# Reviewing a nanobody interface with a mycobacterial DinB family protein

The site on this DinB family protein from Mycobacterium mixes aromatic and aliphatic side chains with polar and positively charged ones, spread over helices and loops. A nanobody has to cover the greasy surface without stranding polar groups that would otherwise be in water. Nothing here is measured in a laboratory: every structure and outcome is computed.

Target sequence: MFEHHLWATQFLIQHCKTLTAEQLEYSTPGTYGAIIPTITHLIAEDQRLLERLTGESAATSVTEEGAFRLEELEAVWEGEARRWREVIARVNELSVTLPARGKWPEVPHAEGLVLLEAIQHGNDHRTHVCSVLGANGLDVPFLCGWMFWRSTGRVGIVEQPAVNA

Starting nanobody: QVQLQESGGGLVQAGGSLRLSCAASGSISKFNLMDWDRQAPGKQRELVATIYSFGYLTYADSVKGRFTISRDNAKNTVYLQMNSLKPEDTAVYYCNAFQLDRGYNPSIYWGQGTQVTVSS

Modelled complex:
């Protein structure tokens, strides 16, 4: 499941590289905002979640208040994807506690919750970008499990005419 | 119900080049992606190259820098330019198209394949 999160973010960025500067400024009510700010926020939150898991800050930080080009966001994401894979490989060695805050209790052993938030937060904001694209008449990429499988995960394709028929 | 037909295979010496074509019976602009796959004798079929509807290209590591996928939407044709061919590239090459509808229902279309043989 986490490999889908990494792939879907990269795939969406590749799709958005086909857009003009004007199209990257499009927005739609009910979404986070324009495409670049939405992708920036997605990556910034992943950086914050990685810091909660590791105690280490990103080498190249993005902030929602910054102005970034899509190519810069792509380069940052490639680095965060590598960090995520390293963290996931050792997740059983982690012990993350989210501290109590106001009326919210302390959450021990929160590493699973942090991973879940990365996936779900990512899905929400990728959907926001796709909604902006669709609402403005632009092509919308598929980010579903079928597209992921066809893009990355195929093993042995037998000649099966029933699918073509 | 789109039909795909590969052509351009044959026998070539190592270091040579071939260009494969995959002609579709209908518009290729509606496919989310098209692939070239290959299957060597006694091996599983492997993905070689992909072209996405928005123009993004991906390649298997074994062919990067030697093979190029491209398309001509006006001719409803996808190409695979194969340069610096090696005996290891000997296989039947298959064209494939993949489409998702708005309900996420997949459709997959296959060609019958074309033989490429690279002699040492």
């Amino acid at each position: 499941m986490f490999e889908h999160h990494l792939w879907a973010t990269q795939f969406l960025i590749q799709h958005c590289k086909t857009l003009t500067a004007e199209q990257l400024e499009y927005s739609t009510p009910g979404t986070y905002g324009a495409i670049i700010p939405t992708i920036t926020h997605l990556i910034a939150e992943d950086q914050r979640l990685l810091e909660r898991l590791t105690g280490e800050s990103a080498a190249t930080s993005v902030t929602e208040e910054g102005a970034f080009r899509l190519e810069e966001l792509e380069a940052v994401w490639e680095g965060e994807a590598r960090r995520w894979r390293e963290v996931i490989a050792r997740v059983n060695e982690l012990s993350v506690t989210l501290p109590a805050r106001g009326k919210w209790p302390e959450v021990p052993h929160a590493e699973g919750l942090v991973l879940l938030e990365a996936i779900q937060h990512g899905n929400d904001h990728r959907t926001h970008v796709c909604s902006v694209l669709g609402a403005n008449g632009l092509d919308v990429p598929f980010l579903c499990g079928w597209m992921f499988w066809r893009s990355t995960g195929r093993v042995g394709i037998v000649e099966q005419p029933a699918v073509n028929a | 119900q789109v039909q795909l037909q590969e052509s351009g295979g044959g026998l070539v010496q190592a270091g040579g080049s071939l260009r494969l074509s995959c002609a579709a019976s209908g518009s290729i602009s509606k496919f989310n992606l098209m692939d070239w796959d290959r299957q060597a004798p006694g091996k599983q079929r492997e993905l070689v190259a992909t072209i996405y509807s928005f123009g993004y290209l991906t390649y298997a590591d074994s062919v990067k820098g030697r093979f190029t996928i491209s398309r001509d939407n006006a001719k409803n044709t996808v190409y695979l330019q194969m340069n610096s061919l090696k005996p290891e590239d000997t296989a039947v090459y298959y064209c494939n198209a993949f489409q998702l509808d708005r309900g996420y229902n997949p459709s997959i279309y296959w060609g019958q394949g074309t033989q490429v043989t690279v002699s040492s």

Residues are numbered sequentially along each chain, without an antibody numbering scheme. Each mutant is built on the running best and compared with it, beginning with the starting design.

## 1. L33Y + Y52L

L33Y + Y52L is predicted to destabilize the complex severely. In the starting binder, L33 in CDR1 rests against target R150, while Y52 in CDR2 covers target F11, M147 and S151 and hydrogen-bonds to S151. Leucine cannot make that bond, and tyrosine may crowd position 33, but the mutant has no reliable placement to show which matters.

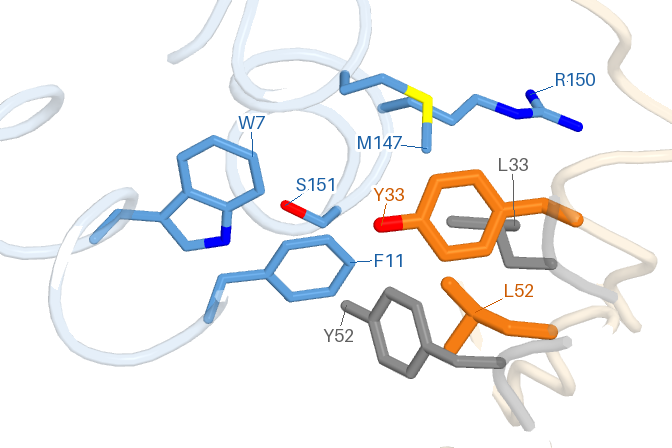
L33Y + Y52L near target F11, M147, R150 and S151, with old side chains gray, new ones orange and target residues blue. Each close-up shows one of several predicted models, with close polar atoms joined by dashes; only those that persist from model to model count as bonds in the text.

## 2. F98E + I108H

F98E + I108H is expected to reduce affinity sharply. Both positions are in CDR3: F98 lies against target W146, M147 and R150, whereas I108 only grazes the target. No dependable complex emerges. Putting a carboxylate in place of a ring on this largely nonpolar patch is the likelier cause.

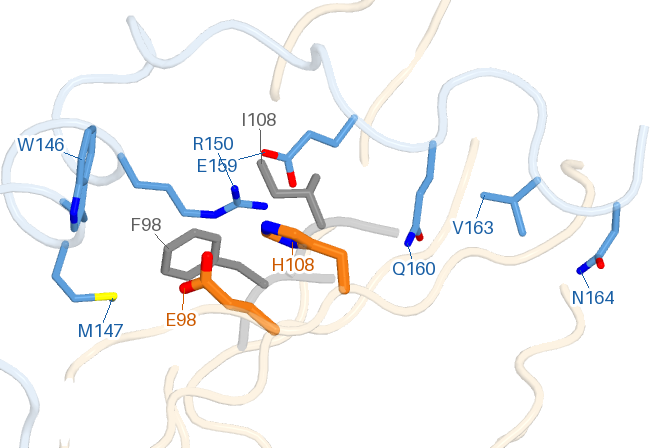
F98E + I108H with target W146, M147, R150 and N164.

## 3. N32Q + D35S

For N32Q + D35S, predicted binding strength grows. The longer Q32 in CDR1 keeps the contacts with target F142 and M147. Serine at 35 gives up the aspartate's salt bridges to target R150 and R154. The binder resettles, its framework D37 switches from R154 to R150, and its L100 reaches target C144. One acid may suit this spot better than two neighboring ones, though the substitutions are not separated. This mutant becomes the running best.

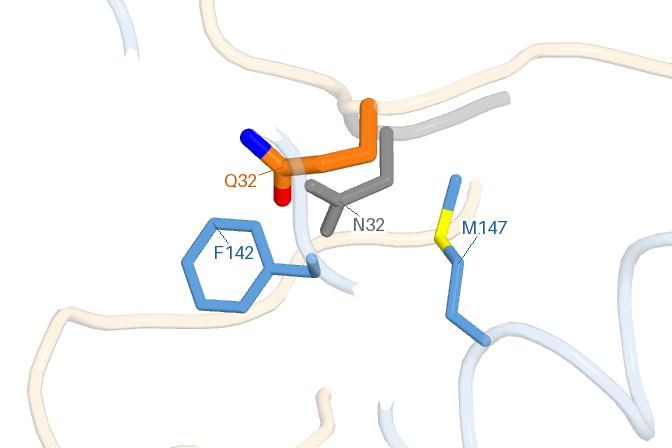
N32Q beside target F142 and M147.

## 4. F98Y + Y104S

With F98Y + Y104S in place, the modelled binder engages the target better than the running best does. Y98 keeps a ring against target W146 and R150 and adds a hydrogen bond to the W146 backbone. S104, also in CDR3, relinquishes the tyrosine's contacts with target F142 and C144. As the binder moves, its R102 settles against F142 and bonds to the target V140 backbone, while L100 leaves target C144 and I108 leaves target W149. The new backbone bonds plausibly outweigh the lost packing. Both substitutions are carried forward.

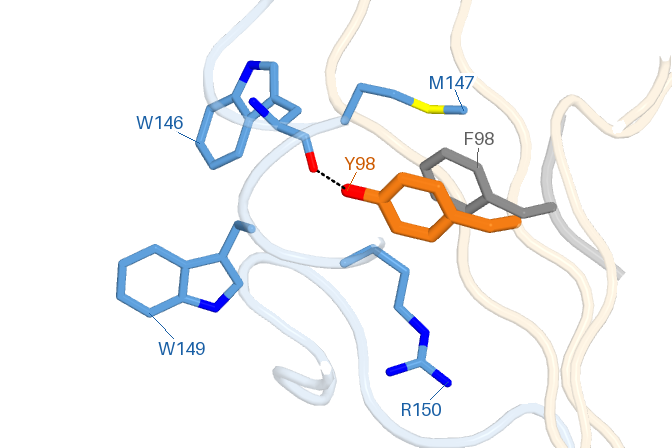
F98Y among target W146, M147, W149 and R150.

## 5. I108F + Y109E

On this prediction, I108F + Y109E would make binding much weaker. Binder position 108 only brushes target R150 with either side chain, and 109 has no lasting contact before or after. The binder shifts, however, and its Y98 loses its packing against target W146. The direct contacts do not explain the loss; these residues may support the shape of CDR3.

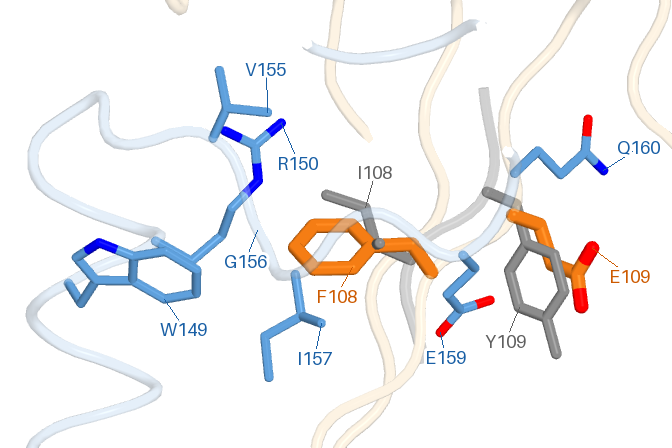
I108F + Y109E near target R150, E159 and Q160.

## 6. Y52G + Y56L

Relative to the running best, Y52G + Y56L seems, in the model, to strongly disfavor complex formation. Both CDR2 tyrosines contact target F11, with Y52 also reaching M147 and S151, and Y56 reaching Q14. The mutant cannot be placed with confidence, plausibly because removing both rings strips much of the cover from F11.

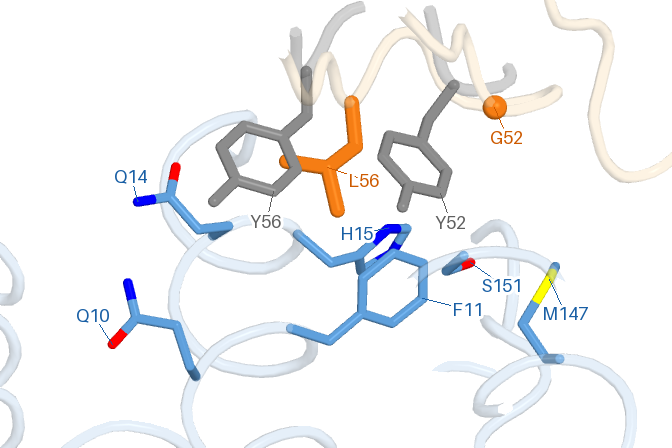
Y52G + Y56L around target F11, Q14, M147 and S151.

## 7. Q32M + R102Y

Q32M + R102Y greatly destabilizes the computed complex. M32 keeps the contacts with target F142 and M147. Y102 still touches F142 but lacks the arginine's bond to the target V140 backbone. Elsewhere, the bonds from binder S35 to target R150 and binder Y52 to target S151 disappear. Retained nonpolar contact apparently cannot make up for these polar losses.

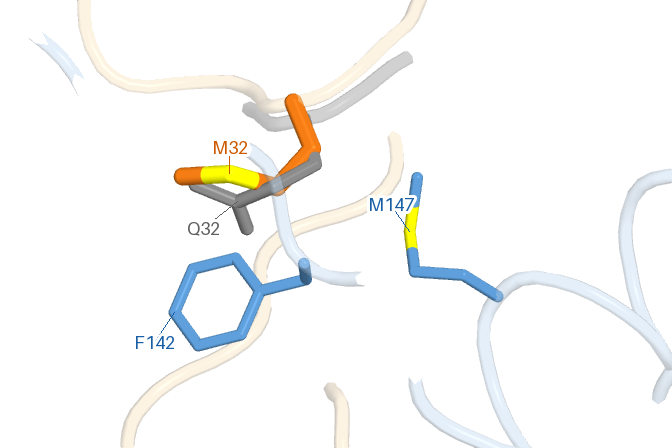
Q32M beside target F142 and M147.

## 8. Y56Q + P106Y

Y56Q + P106Y is a strongly affinity-reducing change in the prediction. It removes the binder ring that meets target F11 and Q14, and replaces the CDR3 proline lying against target W146 and V158. No trustworthy arrangement results, so lost aromatic contact and a bulkier, less constrained loop are both possible causes.

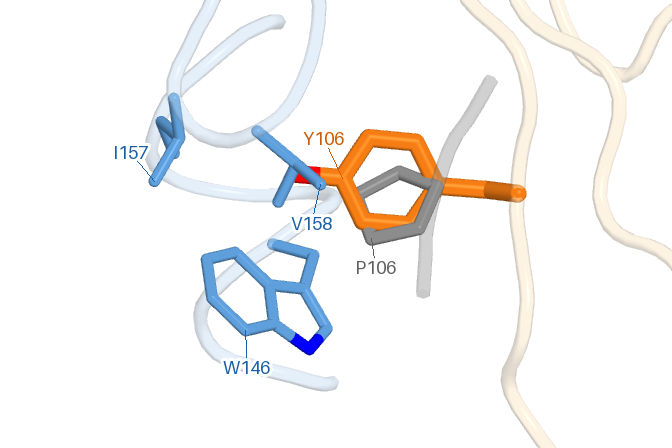
P106Y, laid onto the earlier design's pose, near target W146, I157 and V158.

## 9. Y52I + F54L

For Y52I + F54L, expected binding strength shrinks drastically. In the running best, F54 in CDR2 spreads across target F11, Q14, H15 and T18, next to binder Y52. The mutant finds no convincing fit. Both replacements are hydrophobic, which suggests that this helical face needs flat rings or the Y52 hydroxyl as well as grease.

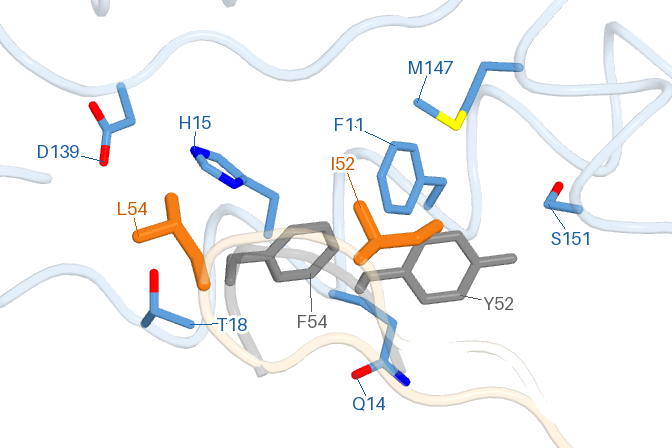
Y52I + F54L against target F11, Q14, H15, T18, M147 and S151.

## 10. Y56F + P106F

With Y56F + P106F, predicted engagement is far worse than for the running best. The contacts of binder 56 with target F11 and Q14, and of 106 with W146 and V158, cannot be followed because the placement is uncertain. Since 56 loses only a hydroxyl, suspicion falls on replacing the compact proline with a large aromatic side chain.

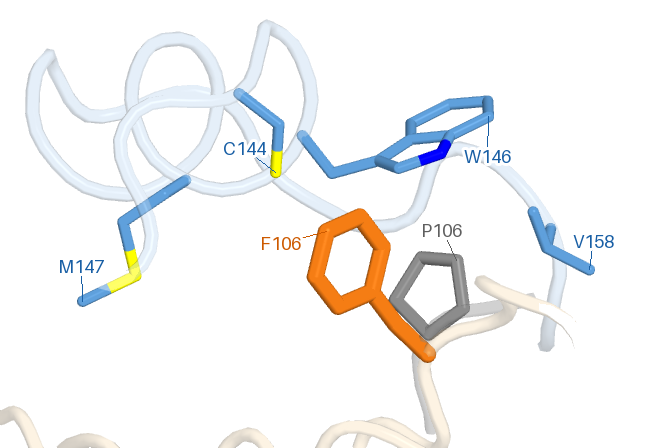
P106F, laid onto the earlier design's pose, near target C144, W146, M147 and V158.

## 11. Q32Y + R102I

Q32Y + R102I would, by the calculation, make binding far weaker. Y32 trades target M147 for P141 and a bond to the F142 backbone, while I102 loses the arginine's hold on V140 and F142. The binder moves, its L33 and Y52 leave M147, and its D37 loses the salt bridge to target R150. The new contacts seem to come at the expense of the central ones.

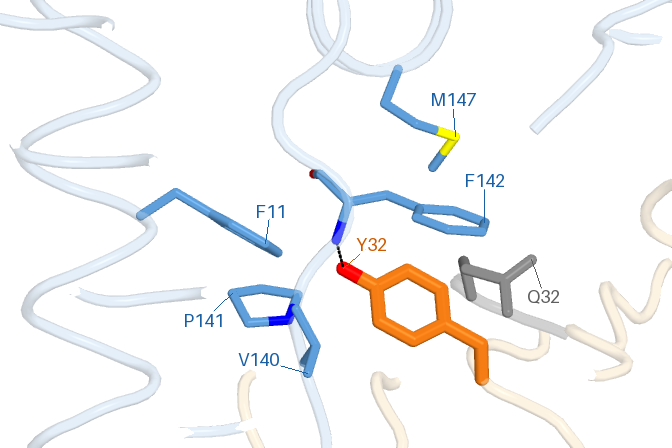
Q32Y near target P141, F142 and M147.

## 12. S35R + Y52I

S35R + Y52I appears to disfavor the modelled complex heavily. Binder S35 and Y52 hydrogen-bond to target R150 and S151 in the running best, and the mutant yields no credible binding mode. A positive charge introduced near R150 could be responsible, as could the missing tyrosine.

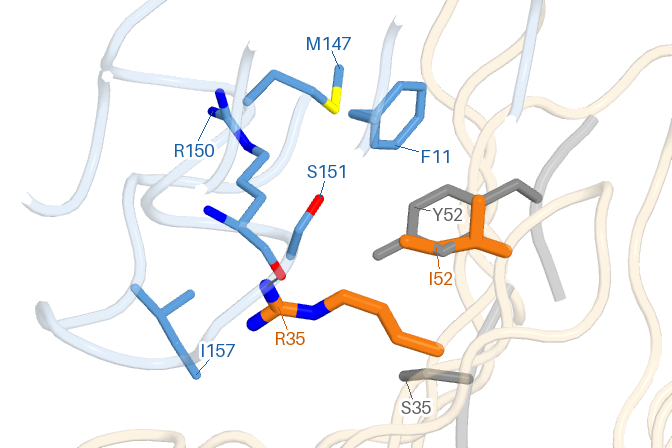
S35R + Y52I near target F11, M147, R150 and S151.

## 13. S35R + D101L

S35R + D101L is computed to destabilize the complex badly. R35 bonds to the backbone of target R150 but brings like charges close together. In the shifted complex, binder D37 loses its salt bridge to R150 and Y98 its packing against target W146. In CDR3, D101 only skims target F142 and L101 makes no steady contact, so crowding and repulsion at 35 are the more likely explanation.

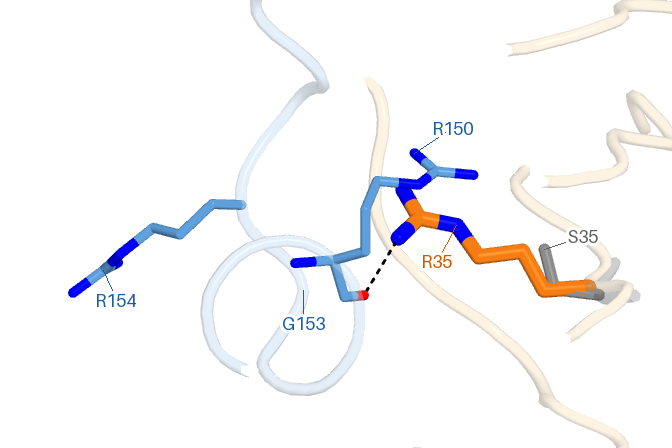
S35R beside target R150, G153 and R154.

## 14. Y52M + L100H

Y52M + L100H greatly lowers predicted affinity. M52 still touches target F11, M147 and S151, but without the hydrogen bond. The more polar H100 in CDR3 keeps target F142 and loses M147. The binder shifts, and its Y98 loses the bond to the W146 backbone. Reaching the same neighbors at 52 may not be enough, although H100 could share the blame.

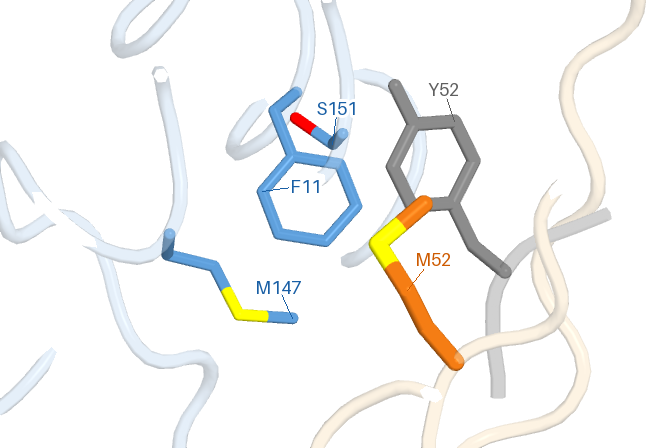
Y52M against target F11, M147 and S151.

## 15. Y56T + S107Y

For Y56T + S107Y, modelled binding strength falls steeply. The short T56 retains target F11 but not Q14, while Y107 in CDR3 picks up target P161, where serine had no stable partner. Binder F54 slides from Q14 toward target D139 and P141, and the S35 and Y52 hydrogen bonds to the target break. A peripheral gain seems poor compensation for displacing CDR2.

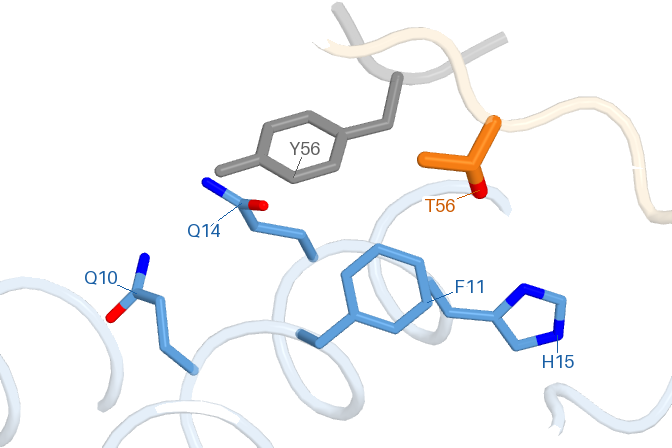
Y56T near target Q10, F11, Q14 and H15.

## 16. L100Q + P106V

With L100Q + P106V, the target is predicted to be engaged worse than by the running best, though the drop is not drastic. Q100 keeps target F142 but loses M147, and V106 keeps W146 but loses V158. Binder Y98 moves its backbone bond from W146 to M147, and N96 loses its bond to target R150. Valine may be a milder replacement for proline than an aromatic ring.

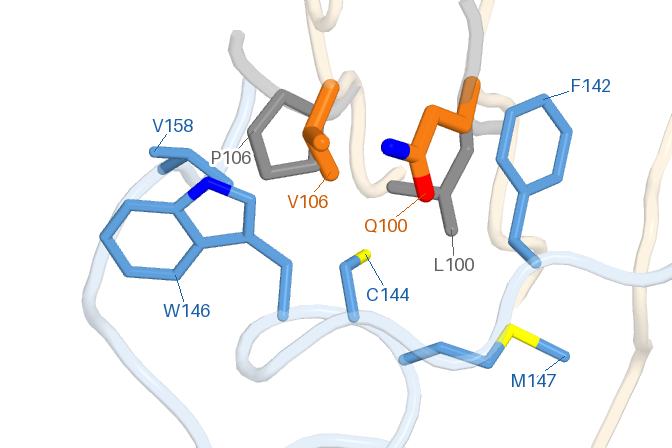
L100Q + P106V near target F142, W146, M147 and V158.

## 17. Y98F + L100V

On this prediction, Y98F + L100V would leave binding about the same. F98 forfeits the bond to the target W146 backbone but keeps W146 and R150 and adds M147, which the shorter V100 gives up while staying on F142. The ring may compensate for the smaller neighbor, and its hydroxyl looks dispensable in this pairing. The running best is retained.

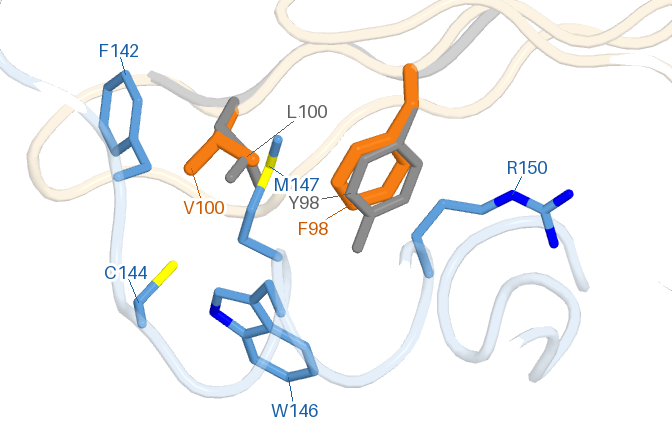
Y98F + L100V among target F142, W146, M147 and R150.

## 18. S35D + Y98F

Relative to the running best, S35D + Y98F strongly disfavors the predicted complex. F98 again trades its backbone bond for contact with target M147. D35 restores salt bridges to target R150 and R154, but the binder shifts: D37 returns from R150 to R154, L33 leaves M147, and framework L47 leaves target G153. Because Y98F is tolerated alongside L100V, the aspartate is the likelier cause. Extra salt bridges need not improve the overall fit.

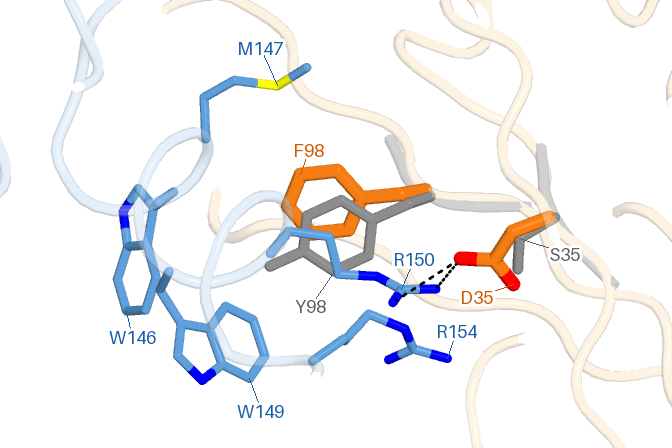
S35D + Y98F with target W146, M147, R150 and R154, the old binder laid onto the new pose.

## What this target wants from a binder

The best design overall is mutant 4, carrying N32Q + D35S + F98Y + Y104S. It is predicted to bind far better than the starting design, with moderate confidence in its interface.

Final nanobody: QVQLQESGGGLVQAGGSLRLSCAASGSISKFQLMSWDRQAPGKQRELVATIYSFGYLTYADSVKGRFTISRDNAKNTVYLQMNSLKPEDTAVYYCNAYQLDRGSNPSIYWGQGTQVTVSS

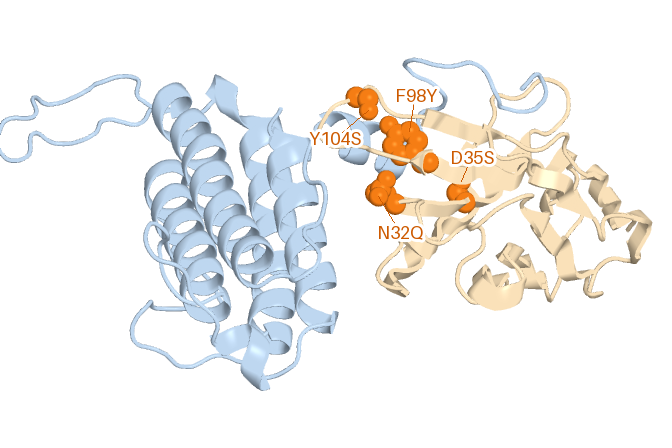
The whole final complex, with the target pale blue, the binder pale orange and side chains that differ from the start as orange spheres.

Every substitution comes paired with another, so preferences at single positions remain inferences. In CDR2, the predictions favor aromatic Y52, F54 and Y56 over target F11 and its helix, with the Y52 hydroxyl reaching target S151. Around target R150, they favor a small, neutral serine at binder 35, a salt bridge from D37 and a hydrogen bond from N96.

Over target F142, W146 and M147, they favor glutamine at binder 32, a tyrosine or phenylalanine ring at 98, an aliphatic side chain at 100 and proline at 106. Arginine at 102 supplies a bond to the target V140 backbone, while 104 can be small.

The predictions argue against either charge at 35, an acid at 98, polar replacements at 100, aromatic bulk at 106 and the loss of the CDR2 rings. They also counsel care at 108 and 109, where a change with little direct contact can still unsettle the interface.